Fitting a small binder to PaoA

A protein surface that mixes greasy side chains, charges and exposed backbone poses an awkward chemical problem: a binder has to cover the greasy parts without leaving polar groups stranded away from water. Our site is such a surface, made mostly of loops and helices on PaoA, the iron-sulfur-binding subunit of an Escherichia coli aldehyde oxidoreductase.

The target sequence: ATPAPEIMPLTLKVNGKTEQLEVDTRTTLLDTLRENLHLIGTKKGCDHGQCGACTVLVNGRRLNACLTLAVMHQGAEITTIEGLGSPDNLHPMQAAFIKHDGFQCGYCTSGQICSSVAVLKEIQDGIPSHVTVDLVSAPETTADEIRERMSGNICRCGAYANILAAIEDAAGEIKS

The starting design, a 72-residue minibinder: MKKLKDLLKYKKSNVLQLLFMVSGDYLKHNGISYDNEEAVYEYFKENYPEILEKLGISKEEFESLLEKWREQ

A model of the two together, with the target as the first chain:
């Protein structure tokens, strides 16, 4: 038999603003952002976590919003593409994607930008990847490090080279 | 300290898509749904007129691009 829906109160801090919601315990974080909060910049891709279009930041760490239930994040700080910057104060990554044409159709771009911000933070924090040569010293922001860490974000329009250039550009700006 | 208005020399579609991407909180707080393309256009015309003017975007072109971006 199908269990009855369970609705529970949920508090999220989304893009710096506290949101009080009542959500079905089976509702994904992605659907909560898009349907309950009307923040549609985060796109639904494959809905199975394989394409990365739904990437957001949860407590500063990247996460596929389609693979997690909203209620598992009680009290969490969520950052979506809307929260990385504004038209008057863009994140360096947002500006770099415009400059380097990291778009095409734009479908994957929100996830690419959010993931890219998290990737640079991972490198800054000393978290190694599969291509990190010297595990004793901090990983470097190299093309190989970026490519490996971004492999979970698929771009069907093939903008990968432009995205890499945007990330390298933004990395130079964030370091200074 | 990067502002979208300083990036208007770059590809028009990239600038506009990013504007759509970052405006959800502002539209939500003003009670404007992305489903109402005309209301969104009027809001951006009021709040970011230099962006729309410099890009040379007609109302019809804006609404078409918003619809495509929303339906992704």
């Amino acid at each position: 038999a199908t269990p009855a829906p369970e609705i529970m109160p949920l508090t999220l801090k989304v893009n710096g603003k506290t949101e009080q919601l009542e959500v079905d315990t089976r509702t994904t974080l992605l659907d909560t952002l898009r349907e309950n909060l009307h923040l549609i910049g985060t796109k639904k891709g494959c809905d199975h976590g394989q394409c990365g279009a739904c990437t957001v930041l949860v407590n500063g760490r990247r996460l596929n919003a389609c693979l997690t239930l909203a209620v598992m994040h009680q009290g969490a700080e969520i950052t979506t593409i809307e929260g990385l910057g504004s038209p008057d104060n863009l994140h360096p990554m947002q500006a770099a994607f415009i400059k380097h044409d990291g778009f095409q159709c734009g479908y994957c771009t929100s996830g690419q930008i959010c993931s890219s911000v998290a990737v640079l933070k991972e490198i800054q924090d000393g978290i190694p990847s599969h291509v990190t040569v010297d595990l004793v010293s901090a990983p470097e922001t190299t093309a190989d490090e970026i490519r490996e860490r971004m492999s979970g974000n698929i771009c069907r329009c093939g903008a990968y080279a432009n995205i890499l250039a945007a990330i390298e550009d933004a990395a130079g700006e964030i370091k200074s | 300290m990067k502002k979208l208005k300083d990036l208007l020399k770059y590809k028009k579609s990239n600038v506009l898509q990013l504007l759509f991407m970052v405006s959800g909180d502002y539209l939500k707080h003003n009670g404007i749904s992305y489903d109402n393309e005309e209301a969104v256009y009027e809001y951006f015309k009021e709040n970011y007129p230099e962006i729309l003017e410099k890009l040379g975007i007609s109302k019809e072109e804006f609404e078409s691009l918003l619809e495509k971006w929303r339906e992704q």

Every structure and effect on binding here is computed, presumably a sensible guess but never a measurement. Each step makes one or more swaps in the working design, the best binder so far, and is compared with it.

Problem: Does the Ser13Glu and Gln17Glu variant retain less affinity than the starting design?

Solution: No, it is predicted to retain about the same. Both positions lie in the binder's first helix. Residue 13 has no lasting contact in either form, while Glu17 keeps glutamine's place against target Phe103 and adds Gly106. The new charges seem tolerated, but neither swap is kept.

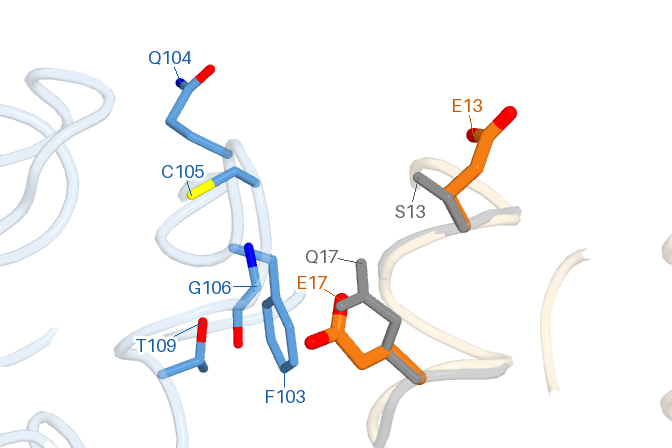
Gln17Glu and Ser13Glu, with old side chains in gray, new ones in orange, and target residues including Phe103 and Gly106 in blue. In every panel, a dashed line is a polar contact in that particular model; only those that persist from model to model count as bonds in the text.

Problem: Are Asn14Glu and Leu18Thr, also in the first helix, likely to strengthen binding?

Solution: No, the pair is predicted to be neutral. Glu14 replaces a hydrogen bond to target Asp101 with a close approach of like charges. Leu18 touches target Leu90, Gln94, Ile98 and Phe103, whereas the smaller threonine reaches only Ile98. New contacts from binder Val22 and Asp25 may offset these losses. The starting design stays.

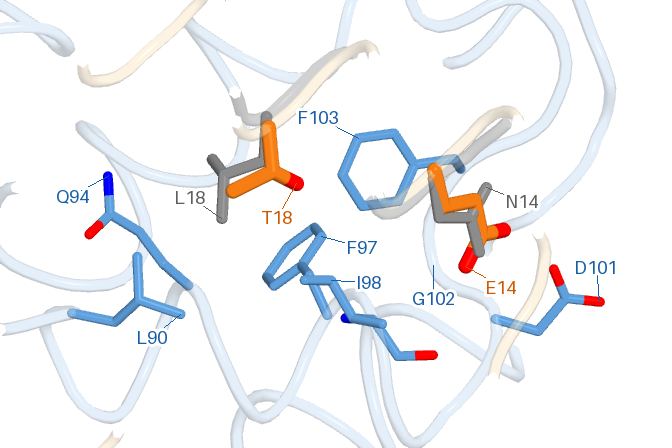
Asn14Glu and Leu18Thr beside target Leu90, Ile98, Asp101 and Phe103.

Problem: Can you tell whether Lys3His and Gln72Ile, at opposite ends of the binder, improve affinity?

Solution: Predicted affinity is steady. His3 adds a hydrogen bond to the backbone of target Asp88. Ile72 loses glutamine's bond to the backbone of target Cys105, but touches Gly106 and bonds to Lys43 through its own backbone. The exchange brings no clear gain and is set aside.

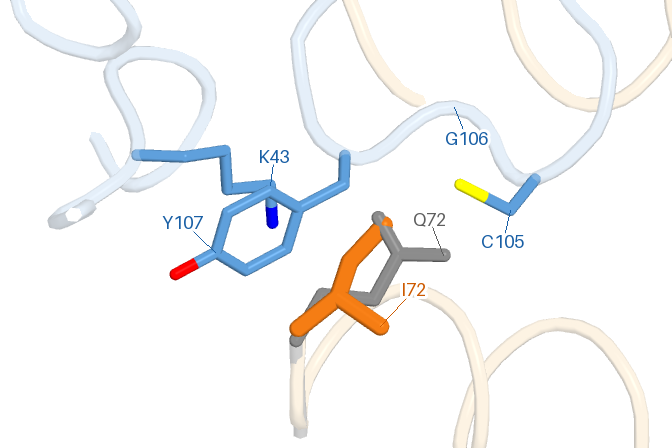
Gln72Ile beside target Lys43, Cys105, Gly106 and Tyr107.

Problem: Does the Lys2Val and Gln17Glu variant bind less well than the working design?

Solution: No, it is predicted to bind slightly better. In the binder's opening loop, Val2 gives up a salt bridge to target Glu173 but keeps the backbone hydrogen bond with Leu90 and the contact with Ala95. Exposed salt bridges are often worth little, which may make this one expendable. Glu17 again reaches target Gly106. Neither swap is tested alone, and both carry forward.

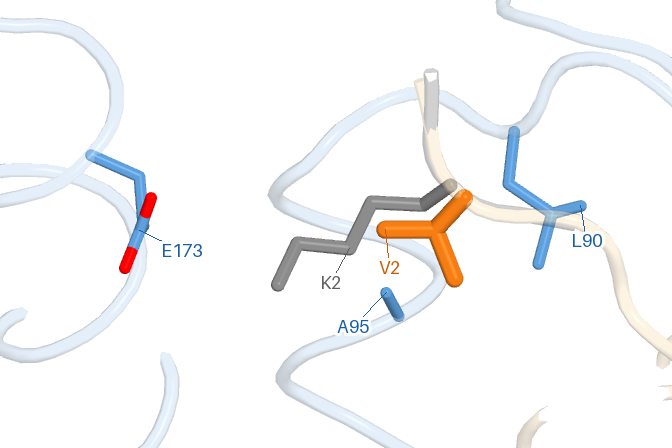
Lys2Val beside target Leu90, Ala95 and Glu173.

Problem: Does the binder retain less affinity with Asp25Tyr and Tyr34Glu?

Solution: Yes, it is expected to retain less. In the first helix, Asp25 only grazes the target, while tyrosine rests against target Glu82. Loop residue 34 still touches target Ile40, but now brings a negative charge near that same Glu82. Repulsion is a plausible cause, though the bulk of Tyr25 could also matter. Both are dropped.

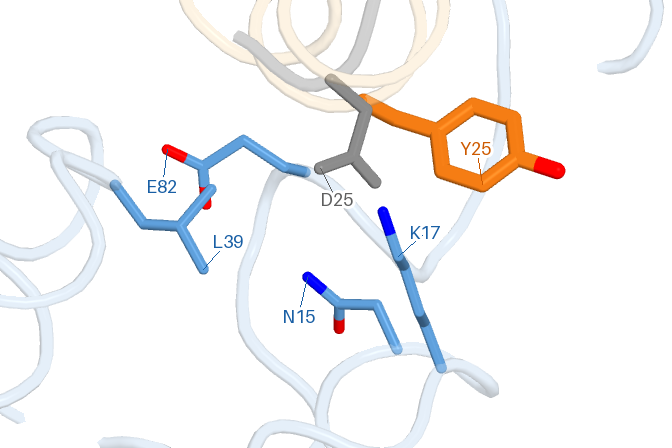
Asp25Tyr beside target Asn15, Lys17, Leu39 and Glu82.

Problem: Is Gln72Leu likely to strengthen binding?

Solution: No, its modelled effect is neutral. At the binder's tail, leucine lies against target Lys43 and Tyr107 as glutamine does, and picks up Gly106 while binder Glu17 lets go of it. As with isoleucine earlier, a greasier tail seems to offer little, so Gln72 stays.

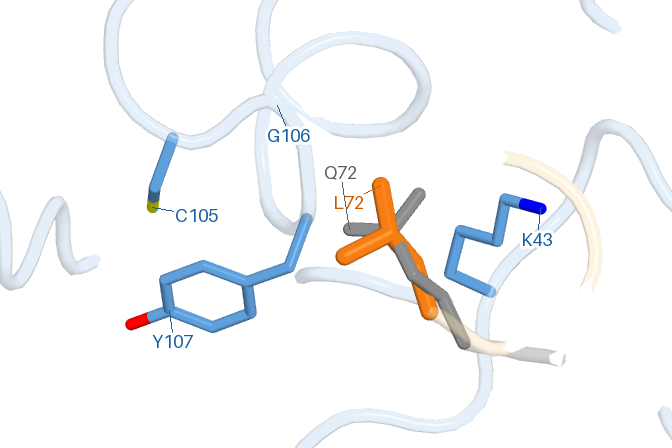
Gln72Leu beside target Lys43, Gly106 and Tyr107.

Problem: Would you say that Lys28Arg, in the first helix, improves affinity?

Solution: Yes, predicted affinity improves. Both side chains form a salt bridge with target Glu19. Arginine trades lysine's hydrogen bond to the backbone of target Leu37 for contact with Leu39. Its broad, flat charged group can pair with an acid while lying against a nonpolar neighbor, which may explain the gain. This lone swap earns the credit and joins the working design.

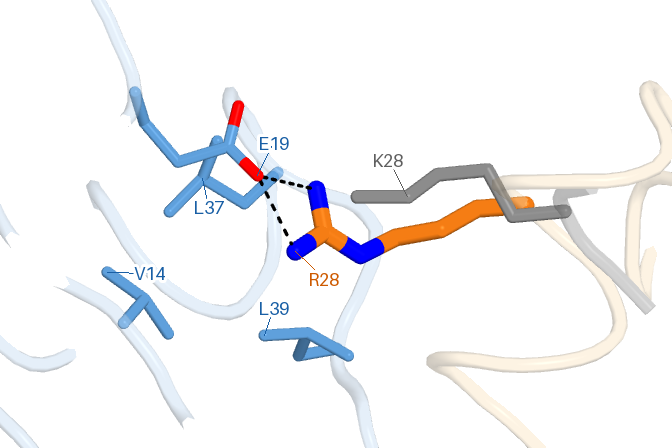
Lys28Arg beside target Glu19, Leu37 and Leu39.

Problem: Does the Ser64Glu variant bind less well than the working design?

Solution: No, it is computed to bind just as well. This position in the fourth helix makes no lasting target contact as either residue. A few contacts appear around the binder's first helix without changing the outcome, and Ser64 stays.

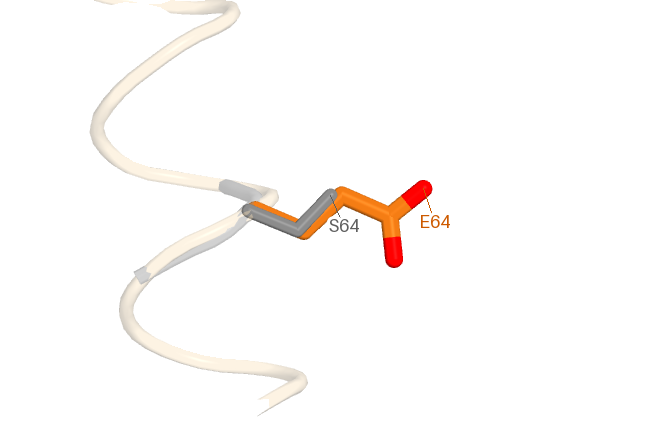
Ser64Glu, with no target residue near enough to draw.

Problem: Does the variant with Leu18Met, Asp25Ile and Trp69Tyr retain less affinity?

Solution: No, it is predicted to hold more. Flexible Met18 keeps target Gln94, Ile98 and Phe103 but releases Leu90. Ile25 gives up the hydrogen bond that aspartate now makes to target Asn15, and nestles against both Asn15 and Glu82. In the fourth helix, Tyr69 loses target Gly41 but preserves tryptophan's contacts with Ile40 and Lys43. The overall fit may be better, though the contacts single out no cause. All three carry forward.

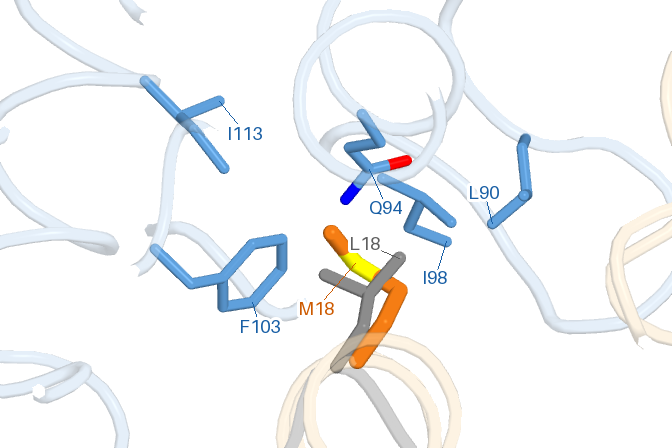
Leu18Met among target Leu90, Gln94, Ile98, Phe103 and Ile113.

Problem: Is Tyr26Glu, in the first helix, likely to strengthen binding?

Solution: No, the prediction is about even. Tyrosine leans on target Ser86, whereas glutamate merely brushes Pro87. Binder Leu19 and Val22 gain contacts along the same target loop, perhaps making up for the missing ring. The working design keeps Tyr26.

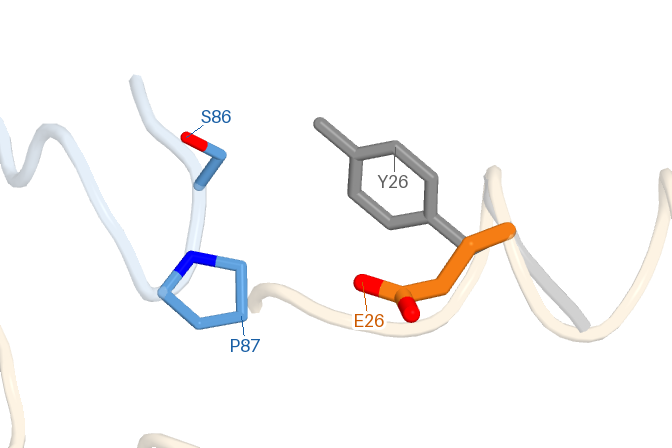
Tyr26Glu beside target Ser86 and Pro87.

Problem: Can you tell whether Glu17Leu and Tyr69Gln improve affinity?

Solution: Predicted affinity drops. Leu17 keeps target Phe103 but loses Gly106. Gln69 adds a hydrogen bond to target Lys43, yet gives up the ring's snug fit against Ile40 and Lys43. That bond may be poor payment for the lost surface, although binder Met18 also slips off target Phe103 and either swap could be responsible. Neither is kept.

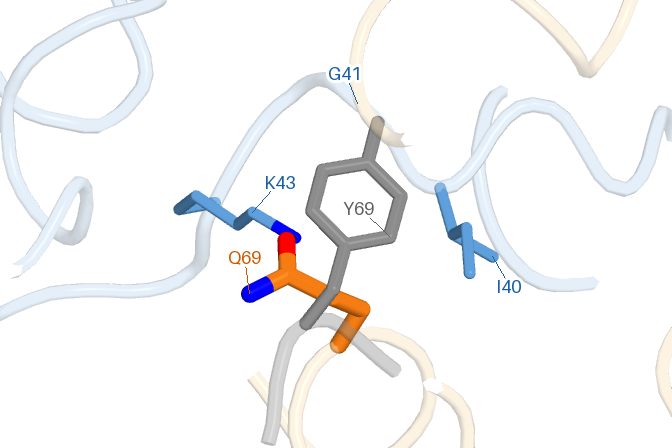
Tyr69Gln beside target Ile40, Gly41 and Lys43.

Problem: Does the Glu63Phe variant bind less well?

Solution: No, modelled binding is much the same. Neither side chain holds a target contact from this spot on the fourth helix, so the new ring presumably has no target surface to bury. The swap is left behind.

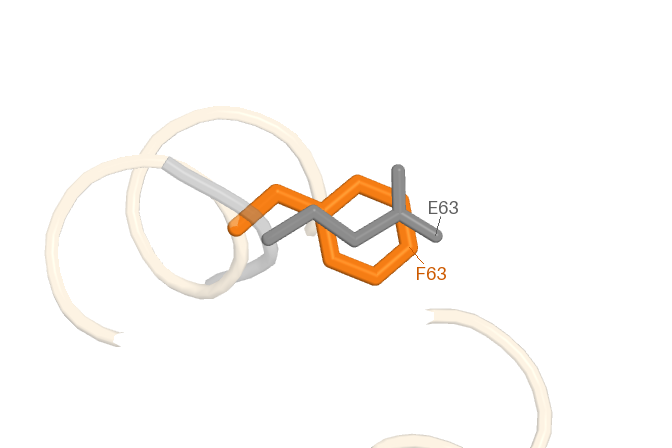
Glu63Phe, with no target residue close enough to show.

Problem: Does the binder retain less affinity with Glu17Thr, Arg28Lys and Tyr69Leu?

Solution: Yes, it is predicted to retain far less. Thr17 loses target Gly106. Lys28 keeps a hydrogen bond to the backbone of target Leu37, but loses the Glu19 salt bridge and the packing against Leu37 and Leu39. Leu69 holds only its backbone bond to target Lys43, suggesting that greasiness alone cannot replace a ring. Undoing the helpful arginine swap probably contributes too. All three are discarded.

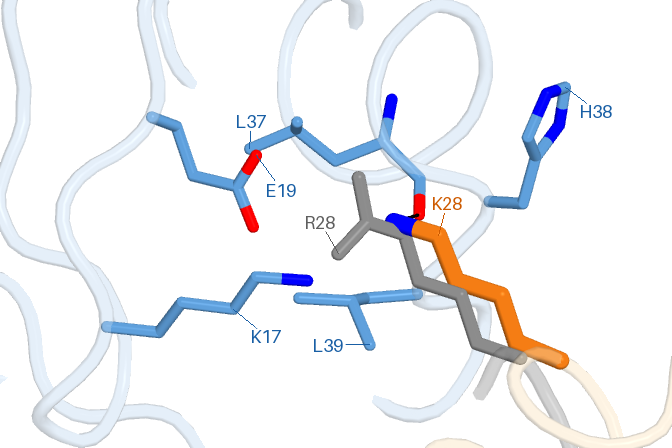
Arg28Lys beside target Lys17, Glu19, Leu37 and Leu39.

Problem: Are Ser13Glu and Glu37Lys likely to strengthen binding?

Solution: No, they are expected to be neutral. These positions, in the first and second helices, have no stable target partner before or after. Their charges seem to matter little, and the working design is unchanged.

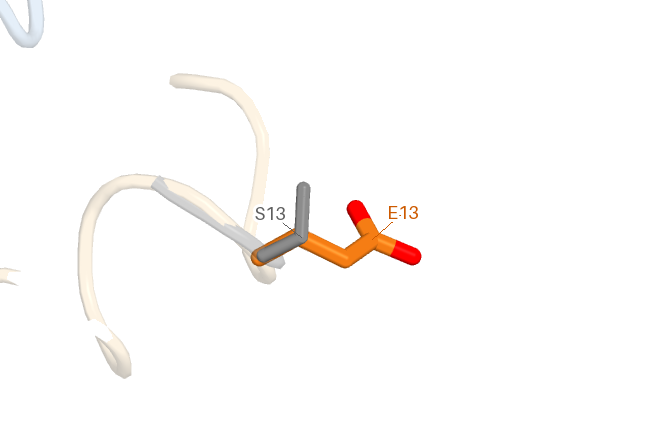
Ser13Glu, with no target residue within drawing range.

Problem: Would you say that Met1Tyr and Tyr69Glu improve affinity?

Solution: No, computed affinity falls sharply. At the binder's tip, Tyr1 extends methionine's contact with target Asn89 to Leu90, His91 and Pro92, while binder Val2 loses target Ala95. Glu69 gains a salt bridge with target Lys43 but no longer lies against it or Ile40. The blame cannot be divided, though losing the ring at 69 again accompanies a setback. Both swaps are dropped.

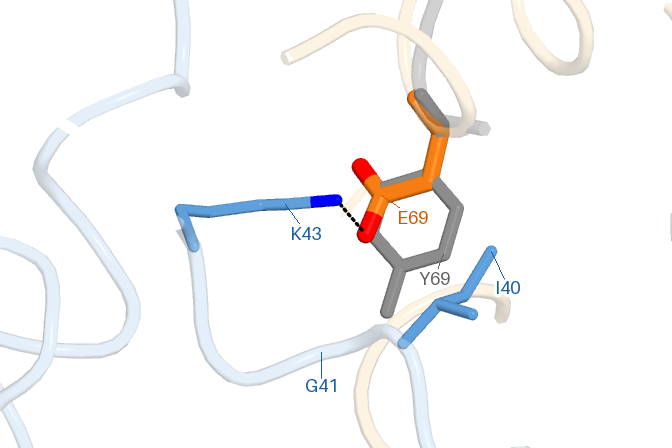
Tyr69Glu beside target Ile40, Gly41 and Lys43.

Problem: Does the variant with Tyr10Asp, Asn14Ile and Tyr34Ile bind less well?

Solution: Yes, it is predicted to bind far less well. In the opening loop, Asp10 abandons tyrosine's contacts with target Ile98 and Lys99. Ile14 keeps target Ile98 and Phe103, but its side chain cannot hydrogen bond to Asp101, whose salt bridge shifts from binder Lys11 to Lys9. Ile34 still touches target Ile40. The damage may therefore center on the rearranged opening loop, though no swap is isolated. None is kept.

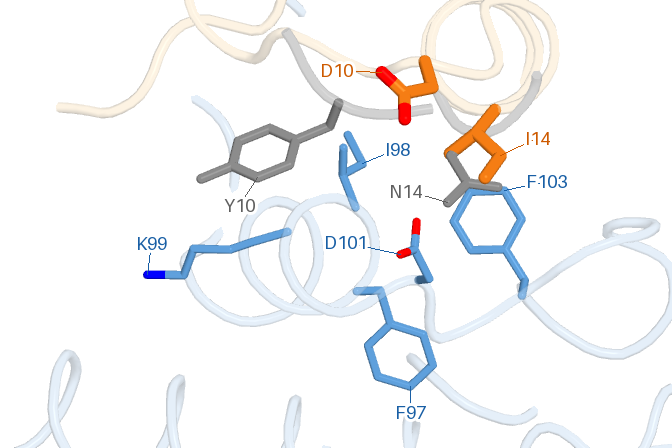
Asn14Ile and Tyr10Asp beside target Ile98, Lys99, Asp101 and Phe103.

Problem: Does the Met1Gly and His29Asp variant retain less affinity?

Solution: No, it is predicted to hold slightly more. Gly1 replaces methionine's packing against target Asn89 with a backbone hydrogen bond, perhaps helped by glycine's flexibility. In the first helix, His29 has no lasting contact, while aspartate just grazes target Lys17 and may feel a weak attraction. Either could supply the small gain, and both carry forward.

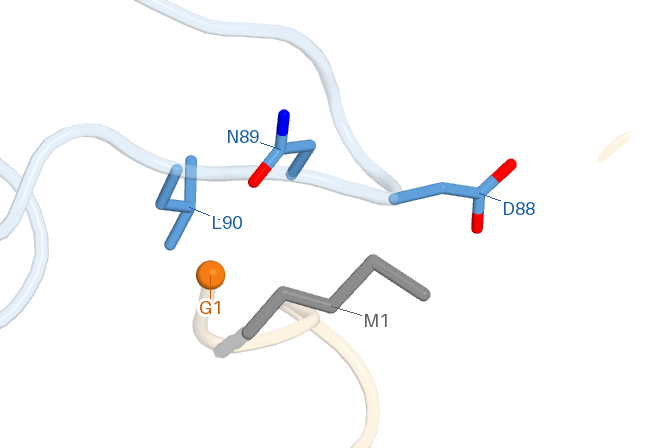
Met1Gly beside target Asp88, Asn89 and Leu90.

That working design is the best overall. It carries Met1Gly, Lys2Val, Gln17Glu, Leu18Met, Asp25Ile, Lys28Arg, His29Asp and Trp69Tyr, and is predicted to bind far better than the start, with a confidently modelled interface.

The final sequence: GVKLKDLLKYKKSNVLEMLFMVSGIYLRDNGISYDNEEAVYEYFKENYPEILEKLGISKEEFESLLEKYREQ

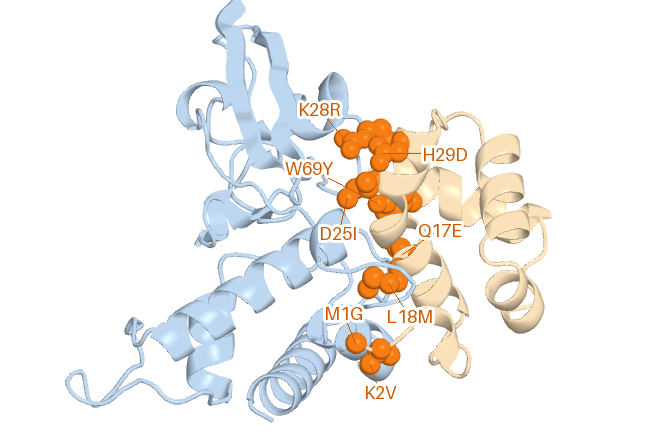
The whole final complex, with the target in pale blue, the binder in pale orange and side chains that differ from the start as orange spheres.

So what does PaoA want from a binder? The predictions favor an opening loop that bonds through its backbone to target Pro87, Asn89 and Leu90, with small residues sufficient at binder positions 1 and 2. They favor nonpolar side chains at 7, 18, 21 and 22, covering the area around target Ile81, Pro87, Ile98 and Phe103, and accommodate isoleucine at 25. Binder Tyr10, Lys11 and Asn14 hold the stretch from target Ile98 to Asp101 and look worth preserving as a group.

The cleanest evidence supports arginine at binder position 28, facing target Glu19. At 69, the predictions favor an aromatic ring against target Ile40 and Lys43: glutamine, leucine and glutamate all appear in poorer variants, though always with other swaps. They offer little reward for changing positions 13, 37, 63 and 64, or for a greasier residue 72. They also suggest avoiding an acid at 34 near target Glu82, and being wary of trading the ring at 69 for a hydrogen bond or salt bridge.